The target is an ANTAR domain-containing protein from Streptomyces.

Target sequence: MSAELERLRAENRQLHEAVTSHAVVDQAIGVLVALGRISPTDGFAVLRQVSQHTNIKLSALAECILQHGRGADLPGPVQTELLTALKERFVPTGLFDKSGDAAAWIR

Starting nanobody, numbered sequentially along its chain: EVQLVESGGGQVETGGSLRLSCQASGSTLFTMAFAWFRQRPGKEREFVATIDVQDGSTTYGSSVKGRFTISRDNAKSTVYLQMNSLKPEDTAVYYCYARRFRRESWGQGTQVTVSS

Computed backbone of the complex, before any changes:
């Protein structure tokens, strides 16, 4: 009975940590969705790629993005990999088409 | 959002030089390229120069190639346009432009006047 209670408490703590970690990542996806006008699925794919290429844990990367939204500097390697991931996954959209000549000259 | 503020415009004699600056403020997280455009009196806004944020490659409009140079200082979040051998035809409002993923940002413009 006491051993089972300890096991359940440990599992409960682990589940709470997982929920908290997922919440931070979801918030960072929200930032990417808002700033980049991309889907949440694409936002997660971008974060995962950046995490893998920088070897930064996904939740720590998400915190970097949230802190950047609050005014902190984004680490240079993170910004570089973020732009790479966006360029690989997307083509220019209609927003660039408003300046037809601009779209023709700016890739 | 990125805000772009141009400076360095003014009046200069034919054959002279000016250096325009564009200060980018706010998040540049999704900015892929910076560019300069200009609007000459009675004309449509036209492309002048662009610089890619990631690889630094540049492209120029044919009327300014060889005379103008676009450059960027990442540490200062500033984009420059060095304009040499200026002609009266270069008289225009010059606009800084940022090509953002699925968005664009424009500066308010700075006047360049080249007198004869």
């Amino acid at each position: 009975m006491s051993a089972e209670l300890e096991r359940l408490r440990a599992e409960n703590r682990q589940l709470h940590e997982a929920v908290t970690s997922h919440a931070v990542v979801d918030q960072a996806i929200g930032v990417l969705v808002a700033l980049g006008r991309i889907s949440p699925t694409d936002g997660f794919a971008v974060l995962r790629q950046v995490s893998q290429h920088t070897n930064i844990k996904l939740s720590a990367l998400a915190e970097c993005i949230l802190q950047h939204g609050r005014g902190a500097d984004l680490p240079g390697p993170v910004q570089t990999e973020l732009l790479t991931a966006l360029k690989e996954r997307f083509v220019p959209t209609g927003l660039f088409d408003k300046s037809g000549d601009a779209a023709a000259w700016i890739r | 959002e990125v805000q772009l503020v141009e400076s360095g415009g003014g009046q200069v004699e034919t054959g002279g030089s000016l250096r325009l600056s564009c200060q980018a403020s706010g998040s540049t997280l999704f900015t892929m390229a910076f560019a300069w455009f200009r609007q000459r009196p009675g004309k449509e806004r036209e492309f002048v120069a662009t610089i890619d944020v990631q690889d630094g490659s540049t492209t120029y409009g044919s009327s300014v190639k060889g005379r103008f140079t676009i450059s960027r200082d990442n540490a200062k979040s500033t984009v420059y346009l060095q304009m040499n051998s200026l002609k009266p035809e270069d008289t225009a409002v010059y606009y800084c432009y940022a090509r953002r993923f699925r968005r664009e940002s424009w500066g308010q413009g700075t006047q360049v006047t080249v007198s004869s």

Every structure and binding effect described here is a computed prediction, not a measurement.

The first design changes the nanobody's Gln54, a CDR2 residue hydrogen-bonded to the target's Thr84 and Lys87, to Ile. Under this substitution, predicted binding is better. Ile54 gives up those bonds and rests against the target's Leu83 and Lys87, and the nanobody's Val53 now reaches Leu83 too. This stretch of helix probably rewards nonpolar cover more than exposed hydrogen bonds. The design becomes the parent, on which further substitutions are made.

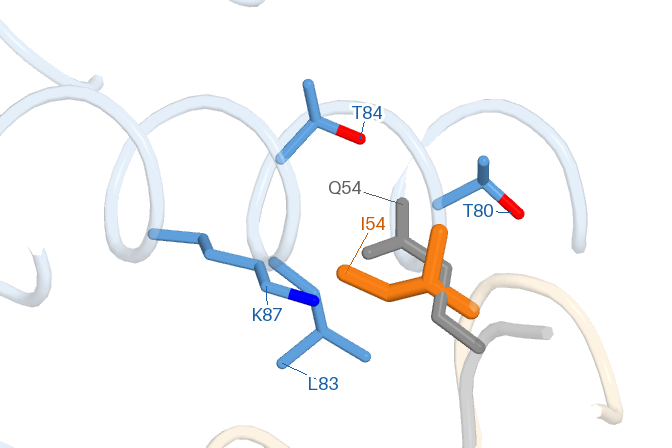
Gln54 to Ile beside the target's Leu83, Thr84 and Lys87, with the old side chain gray, the new one orange and target residues blue. Each close-up shows one of several predicted models, with close polar atoms joined by dashes; only those that persist from model to model count as bonds in the text.

Design 2 changes Phe30 to Leu and Met32 to Thr in CDR1, and Ile54 to Phe. Phe30 lies against the target's Leu32, Leu35, Gly36 and Leu86, while the other two share its Leu83 and Lys87. The predicted call: far worse. No reliable complex emerges, so there are no contacts to explain the loss, and the parent stays.

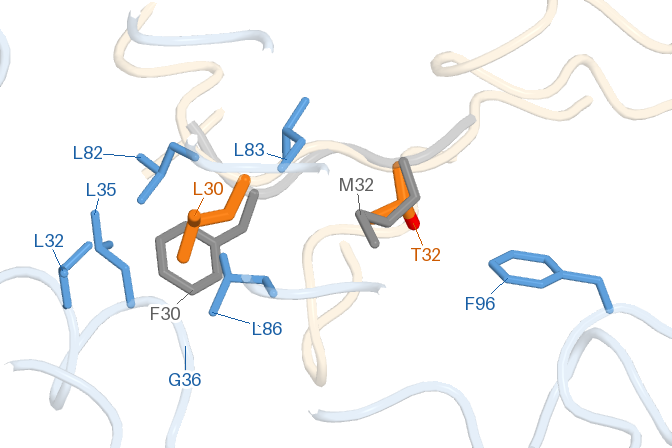
Phe30 to Leu and Met32 to Thr, with the target's Leu35, Leu83 and Leu86.

Design 3 combines Ile54 to Met with Tyr97 to Ala and Arg103 to Glu in CDR3. Ile54 covers the target's Leu83 and Lys87, Tyr97 meets its Ala102 and Ile106, and Arg103 bonds to its Ala34 backbone beside Arg37. The predicted effect on binding is negative. The binding mode is again uncertain; losing the tyrosine ring may contribute, but all three substitutions are dropped.

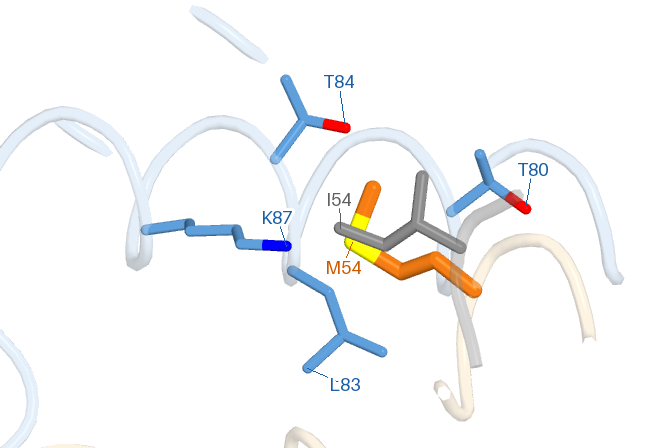
Ile54 to Met, with the target's Leu83, Thr84 and Lys87.

Design 4 changes Thr31 to Ile, Phe101 to Leu and Glu104 to Arg. Thr31 grazes the target's Leu83, Phe101 sits on its Gly36, Ile38 and Phe90, and Glu104 brushes its Ala102. With these substitutions, modelled binding is better. The nanobody shifts, losing CDR1 hydrogen bonds to the target's His68 and Gln79. Ile31 stays peripheral and Leu101 keeps only Phe90, but Arg104 lies along the target's last residue, Arg107, and bonds to its backbone. That new anchor may explain the gain, though it is not tested alone. All three carry forward.

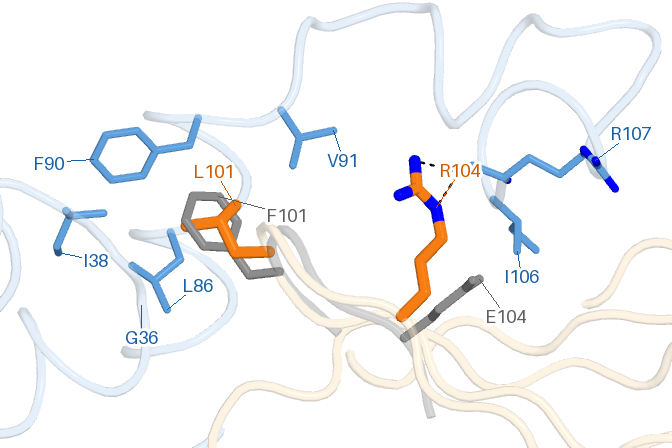
Phe101 to Leu and Glu104 to Arg, with the target's Gly36, Phe90 and Arg107.

Design 5 pairs Phe30 to Leu, on the target's patch around Leu35 and Leu86, with Asp52 to Glu, at a CDR2 salt bridge to its Lys87. The computed call: better. Leu30 settles among the target's Leu35, Leu82 and Leu86, and Glu52 keeps the bridge. The ring no longer covers the target's Gly36, whose backbone now bonds to the nanobody's Arg102, so the smaller residue may make room for CDR3. This is the new parent.

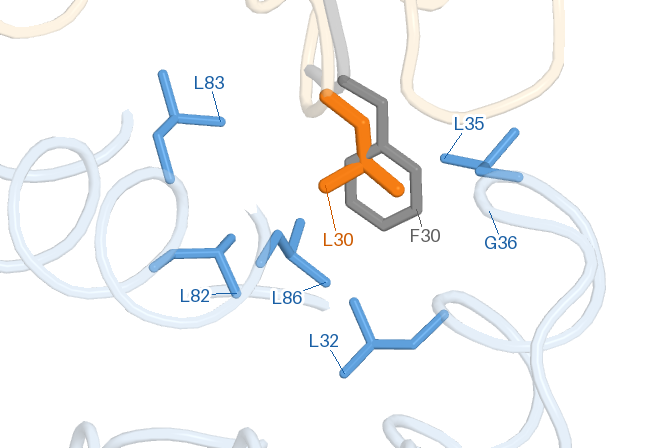
Phe30 to Leu, with the target's Leu35, Gly36, Leu82 and Leu86.

Design 6 takes Met32 to Phe and Thr50 to Asn. Met32 touches the target's Leu86, Lys87 and Val91, while Thr50, in CDR2, only skims its Phe96. The expected effect on binding is negative. Phe32 reaches the target's Leu83 and Phe96, and Asn50 its Trp105, but the nanobody's Glu52 and Ile54 both lose Lys87. The ring may displace these neighbours, although the contacts do not settle which substitution is costly. The parent is unchanged.

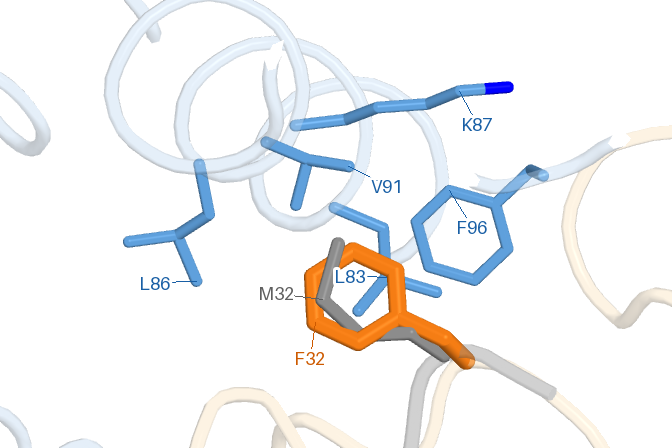
Met32 to Phe, with the target's Leu83, Lys87 and Phe96.

Design 7 changes Thr50 to Asn, Glu52 to Asp and Arg100 to Leu. Thr50 and Arg100 make only glancing contact, with the target's Phe96 and Leu35 respectively, and Glu52 pairs with its Lys87. Under these substitutions, predicted binding is better. Asp52 retains the salt bridge, and Leu100 has no lasting contact. Asn50 and the framework residues Phe37 and Phe47 gather around the target's Trp105, while Tyr97 bonds to its backbone. Enclosing this large aromatic residue plausibly helps, and all three substitutions are kept.

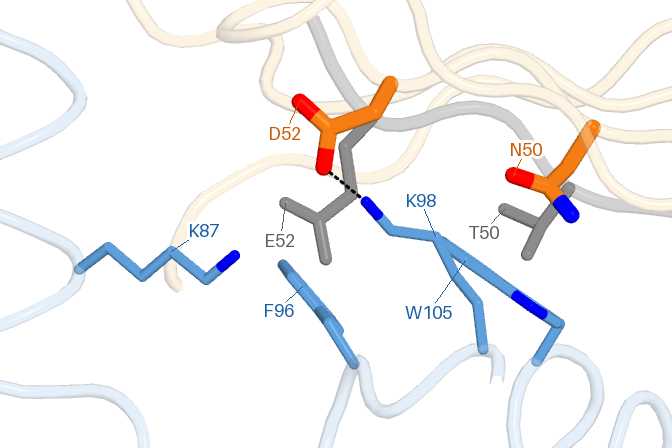
Glu52 to Asp and Thr50 to Asn, with the target's Lys87, Phe96 and Trp105.

Design 8 changes Met32 to Phe and Ala33 to Ser. Met32 now lies on the target's Leu83, Leu86 and Phe96, and Ala33 on its Trp105. The predicted call: essentially no difference. Phe32 adds the target's Lys87 as Asp52 and Ile54 lose it, and Ser33 eases away from the tryptophan. Gains and losses seem to cancel, and the parent stays.

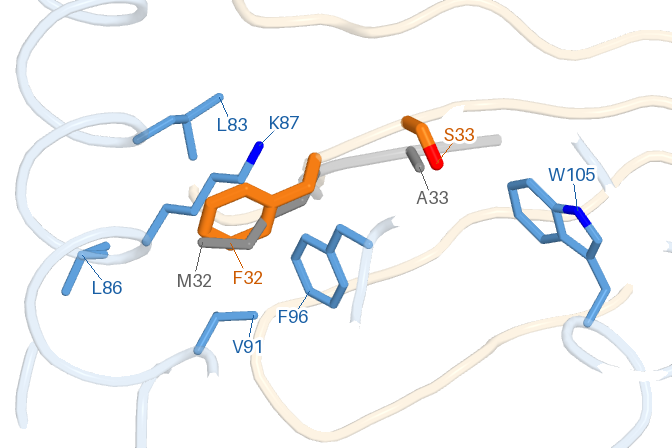
Met32 to Phe and Ala33 to Ser, with the target's Lys87, Phe96 and Trp105.

Design 9 takes Leu29 to Phe and Leu30 to Ile. The first sits among the target's Leu35, His68, Leu74 and Leu82, and the second spans its Leu35, Leu82 and Leu86. The modelled effect on binding is strongly negative. Phe29 keeps its partners and adds the target's Gln79, but Ile30 holds only Leu35. A bulkier ring beside a side chain that branches near the backbone probably seats the loop poorly. Neither is kept.

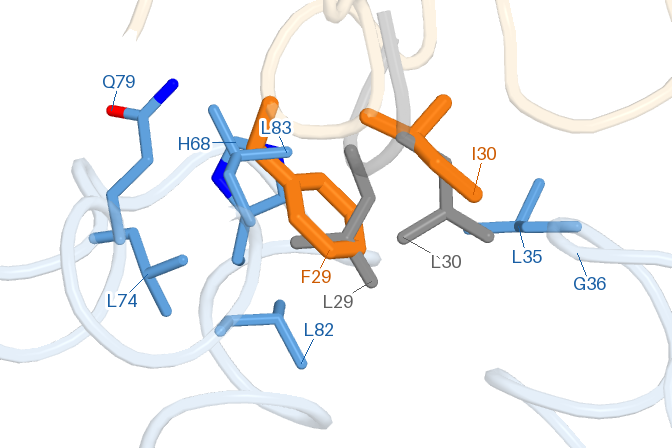
Leu29 to Phe and Leu30 to Ile, with the target's Leu35, His68, Leu74 and Leu82.

Design 10 returns Leu30 to Phe and Leu101 to Phe. Leu30 occupies the target's leucine patch, and Leu101 touches its Gly36 and Phe90. With this pair, predicted binding is far worse. Both rings touch more target residues than the leucines do, yet the nanobody's Arg102 loses its hold on the target's Gly36 and Arg37. Crowding around Gly36 is a likely cause, and the leucines remain.

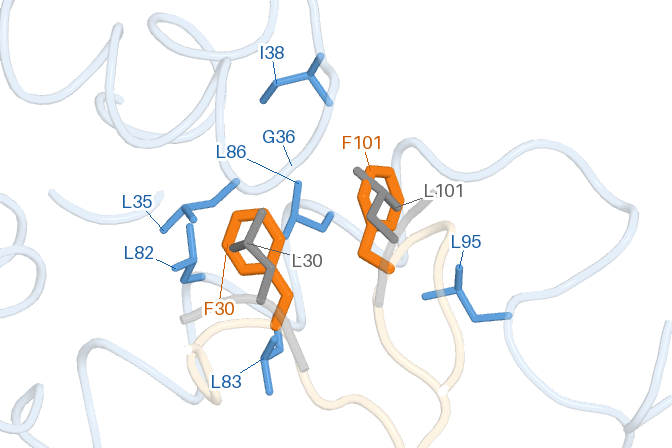
Leu30 to Phe and Leu101 to Phe, with the target's Leu35, Gly36, Ile38 and Leu86.

Design 11 combines Met32 to Phe and Ala33 to Ser, facing the target's Phe96 and Trp105 respectively, with Arg103 to Gly. Arg103 bonds to the target's Ala34 backbone but lies close to its positively charged Arg37. The computed call: better. Phe32 covers the target's Leu83, Lys87 and Phe96, while Ser33 and Gly103 make no steady contact. The salt bridges from Asp52 to the target's Lys87 and from Asp55 to its Lys98 disappear. Only Gly103 separates this from design 8, so it earns the credit in this setting, perhaps by relieving repulsion or freeing the loop. All three enter the parent.

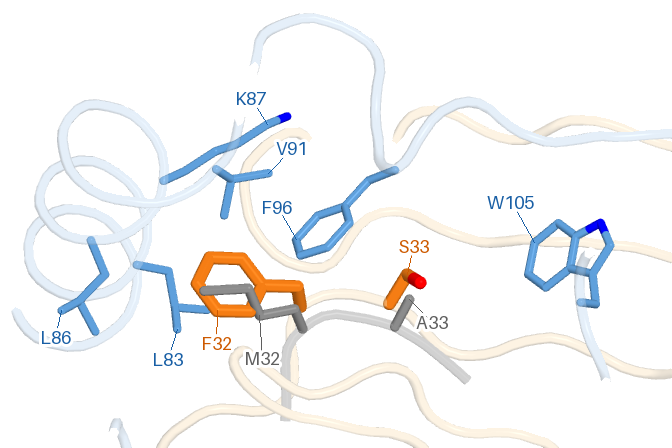
Met32 to Phe and Ala33 to Ser, with the target's Leu83, Lys87, Phe96 and Trp105.

Design 12 changes only Leu30, which rests on the target's Leu35 and Leu86, to Tyr. The predicted effect on binding is strongly negative. Tyr30 hydrogen-bonds to the backbone of the target's Leu32 and Gly36, but the nanobody's Arg102 stops resting on Gly36 and sits near the like charge of the target's Arg37. As with Phe, a ring here appears to obstruct CDR3, a cost the new bonds do not repay. Leu30 stays.

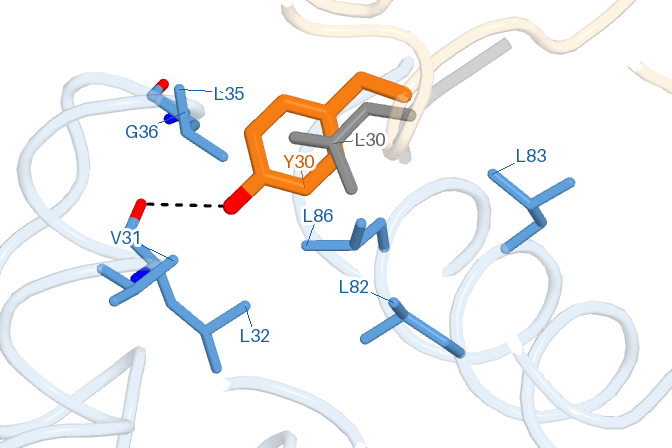
Leu30 to Tyr, with the target's Leu32, Leu35, Gly36 and Leu86.

Design 13 changes Phe32 to Met, Arg99 to Lys and Arg104 to Glu. Phe32 and Arg99 both lean on the target's Phe96, and Arg104 bonds to the backbone of its Trp105 and Arg107. Under these substitutions, modelled binding is far worse. The nanobody shifts: Met32 keeps only the target's Lys87, Lys99 disengages and Glu104 merely grazes its Asp101. Releasing both Phe96 and the target's tail probably explains the drop, and the parent stands.

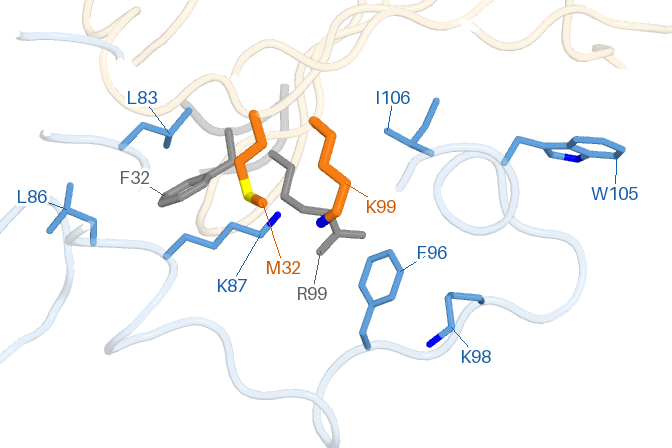
Phe32 to Met and Arg99 to Lys, with the target's Leu83, Lys87 and Phe96.

Design 14 takes Phe32 to Tyr, Asp52 to Tyr and Arg99 to Ser. Phe32 and Arg99 flank the target's Phe96, while Asp52 now hardly reaches its Lys87. The predicted call: far worse. No dependable binding mode is found, so the cause is unresolved and the design is set aside.

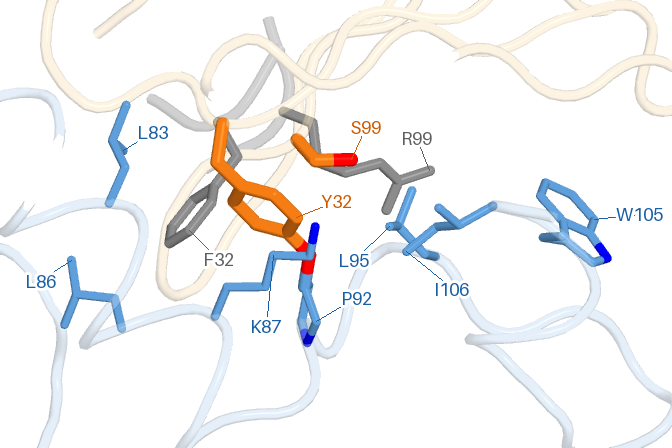
Phe32 to Tyr and Arg99 to Ser, with the target's Leu83, Leu86 and Lys87.

Design 15 changes Ile31 to Val and Val53 to Ala. Ile31 skims the target's Leu83, and Val53 lies against its Gln79 and Leu83. The expected effect on binding is negative. Val31 remains marginal, while Ala53 scarcely reaches Leu83. Thinner nonpolar cover on this helix is the likely cost, and the parent is retained.

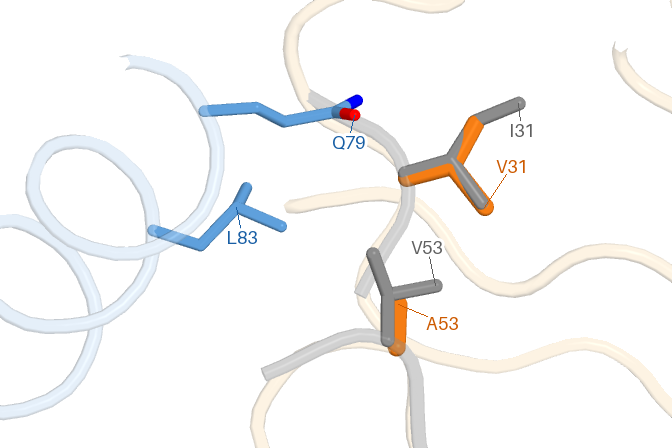
Val53 to Ala and Ile31 to Val, with the target's Gln79 and Leu83.

Design 16 combines Phe32 to Leu, Ile54 to Gln and Arg104 to Glu. The first two cover the target's Leu83 and Lys87, and Arg104 holds its tail. With these substitutions, predicted binding is far worse. The complex is too uncertain to inspect, though the result agrees with the earlier preference for Ile54 over Gln. None is kept.

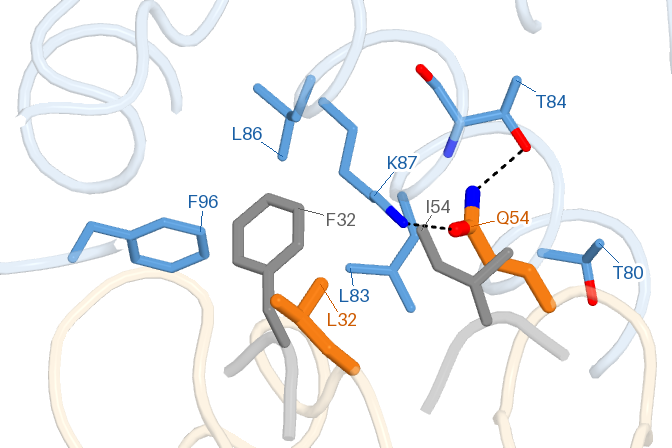
Ile54 to Gln and Phe32 to Leu, with the target's Leu83, Lys87 and Phe96.

Design 17 changes Leu100, which only brushes the target's Phe96, to Met. The computed call: no real difference. Met100 is just as peripheral, which probably explains the tolerance, and the parent stays.

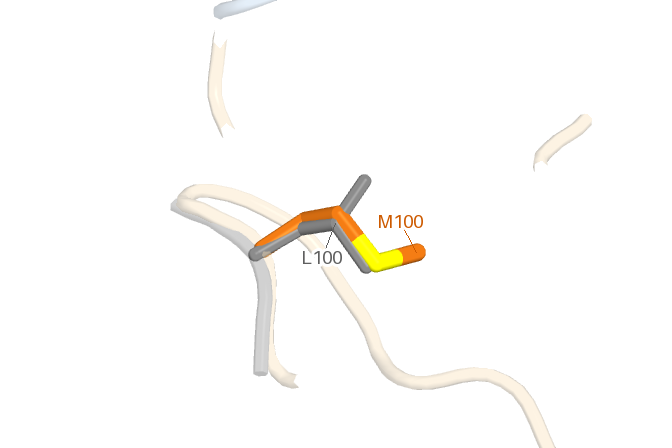
Leu100 to Met, with no target residue near enough to be drawn.

The best overall is design 11, predicted to bind far better than the starting nanobody, with a confidently modelled interface.

Final sequence: EVQLVESGGGQVETGGSLRLSCQASGSTLLIFSFAWFRQRPGKEREFVANIDVIDGSTTYGSSVKGRFTISRDNAKSTVYLQMNSLKPEDTAVYYCYARLLRGRSWGQGTQVTVSS

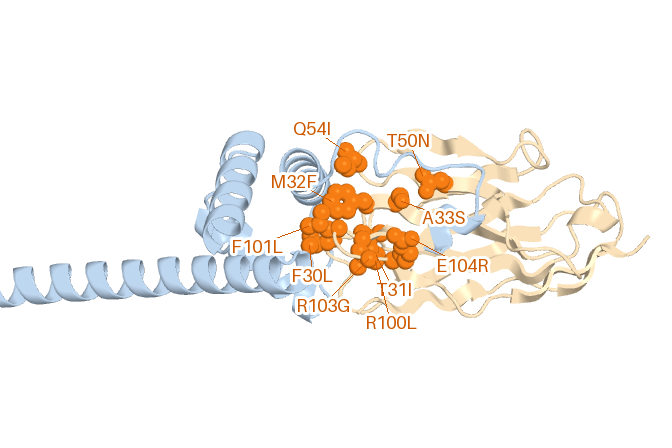
The final complex, with the target pale blue, the nanobody pale orange and side chains that differ from the start as orange spheres.

The predictions favor a binder that covers this target's helices with well-fitted nonpolar side chains. Leucines at nanobody positions 29 and 30 suit the target's patch of Leu35, Leu74, Leu82 and Leu86. The nanobody's Phe32, Val53 and Ile54 cover the target's Leu83, with Phe32 and Arg99 meeting its Phe96. Around the target's Trp105, the favored designs place the aromatic Phe37, Phe47 and Tyr97 alongside Asn50. In CDR3, they use Arg102 and Arg104 to bond to the target's backbone at Gly36 and along its tail, with a compact Leu at 101 and Gly rather than Arg at 103, near the target's Arg37.

The predictions disfavor a ring at nanobody position 30, however many contacts it adds. Designs that trim Val53, replace Arg99 or return Arg104 to Glu also fare worse, though these substitutions are only tested alongside others. Salt bridges to the target's Lys87 and Lys98 appear dispensable, and nanobody position 100 accepts Leu or Met alike.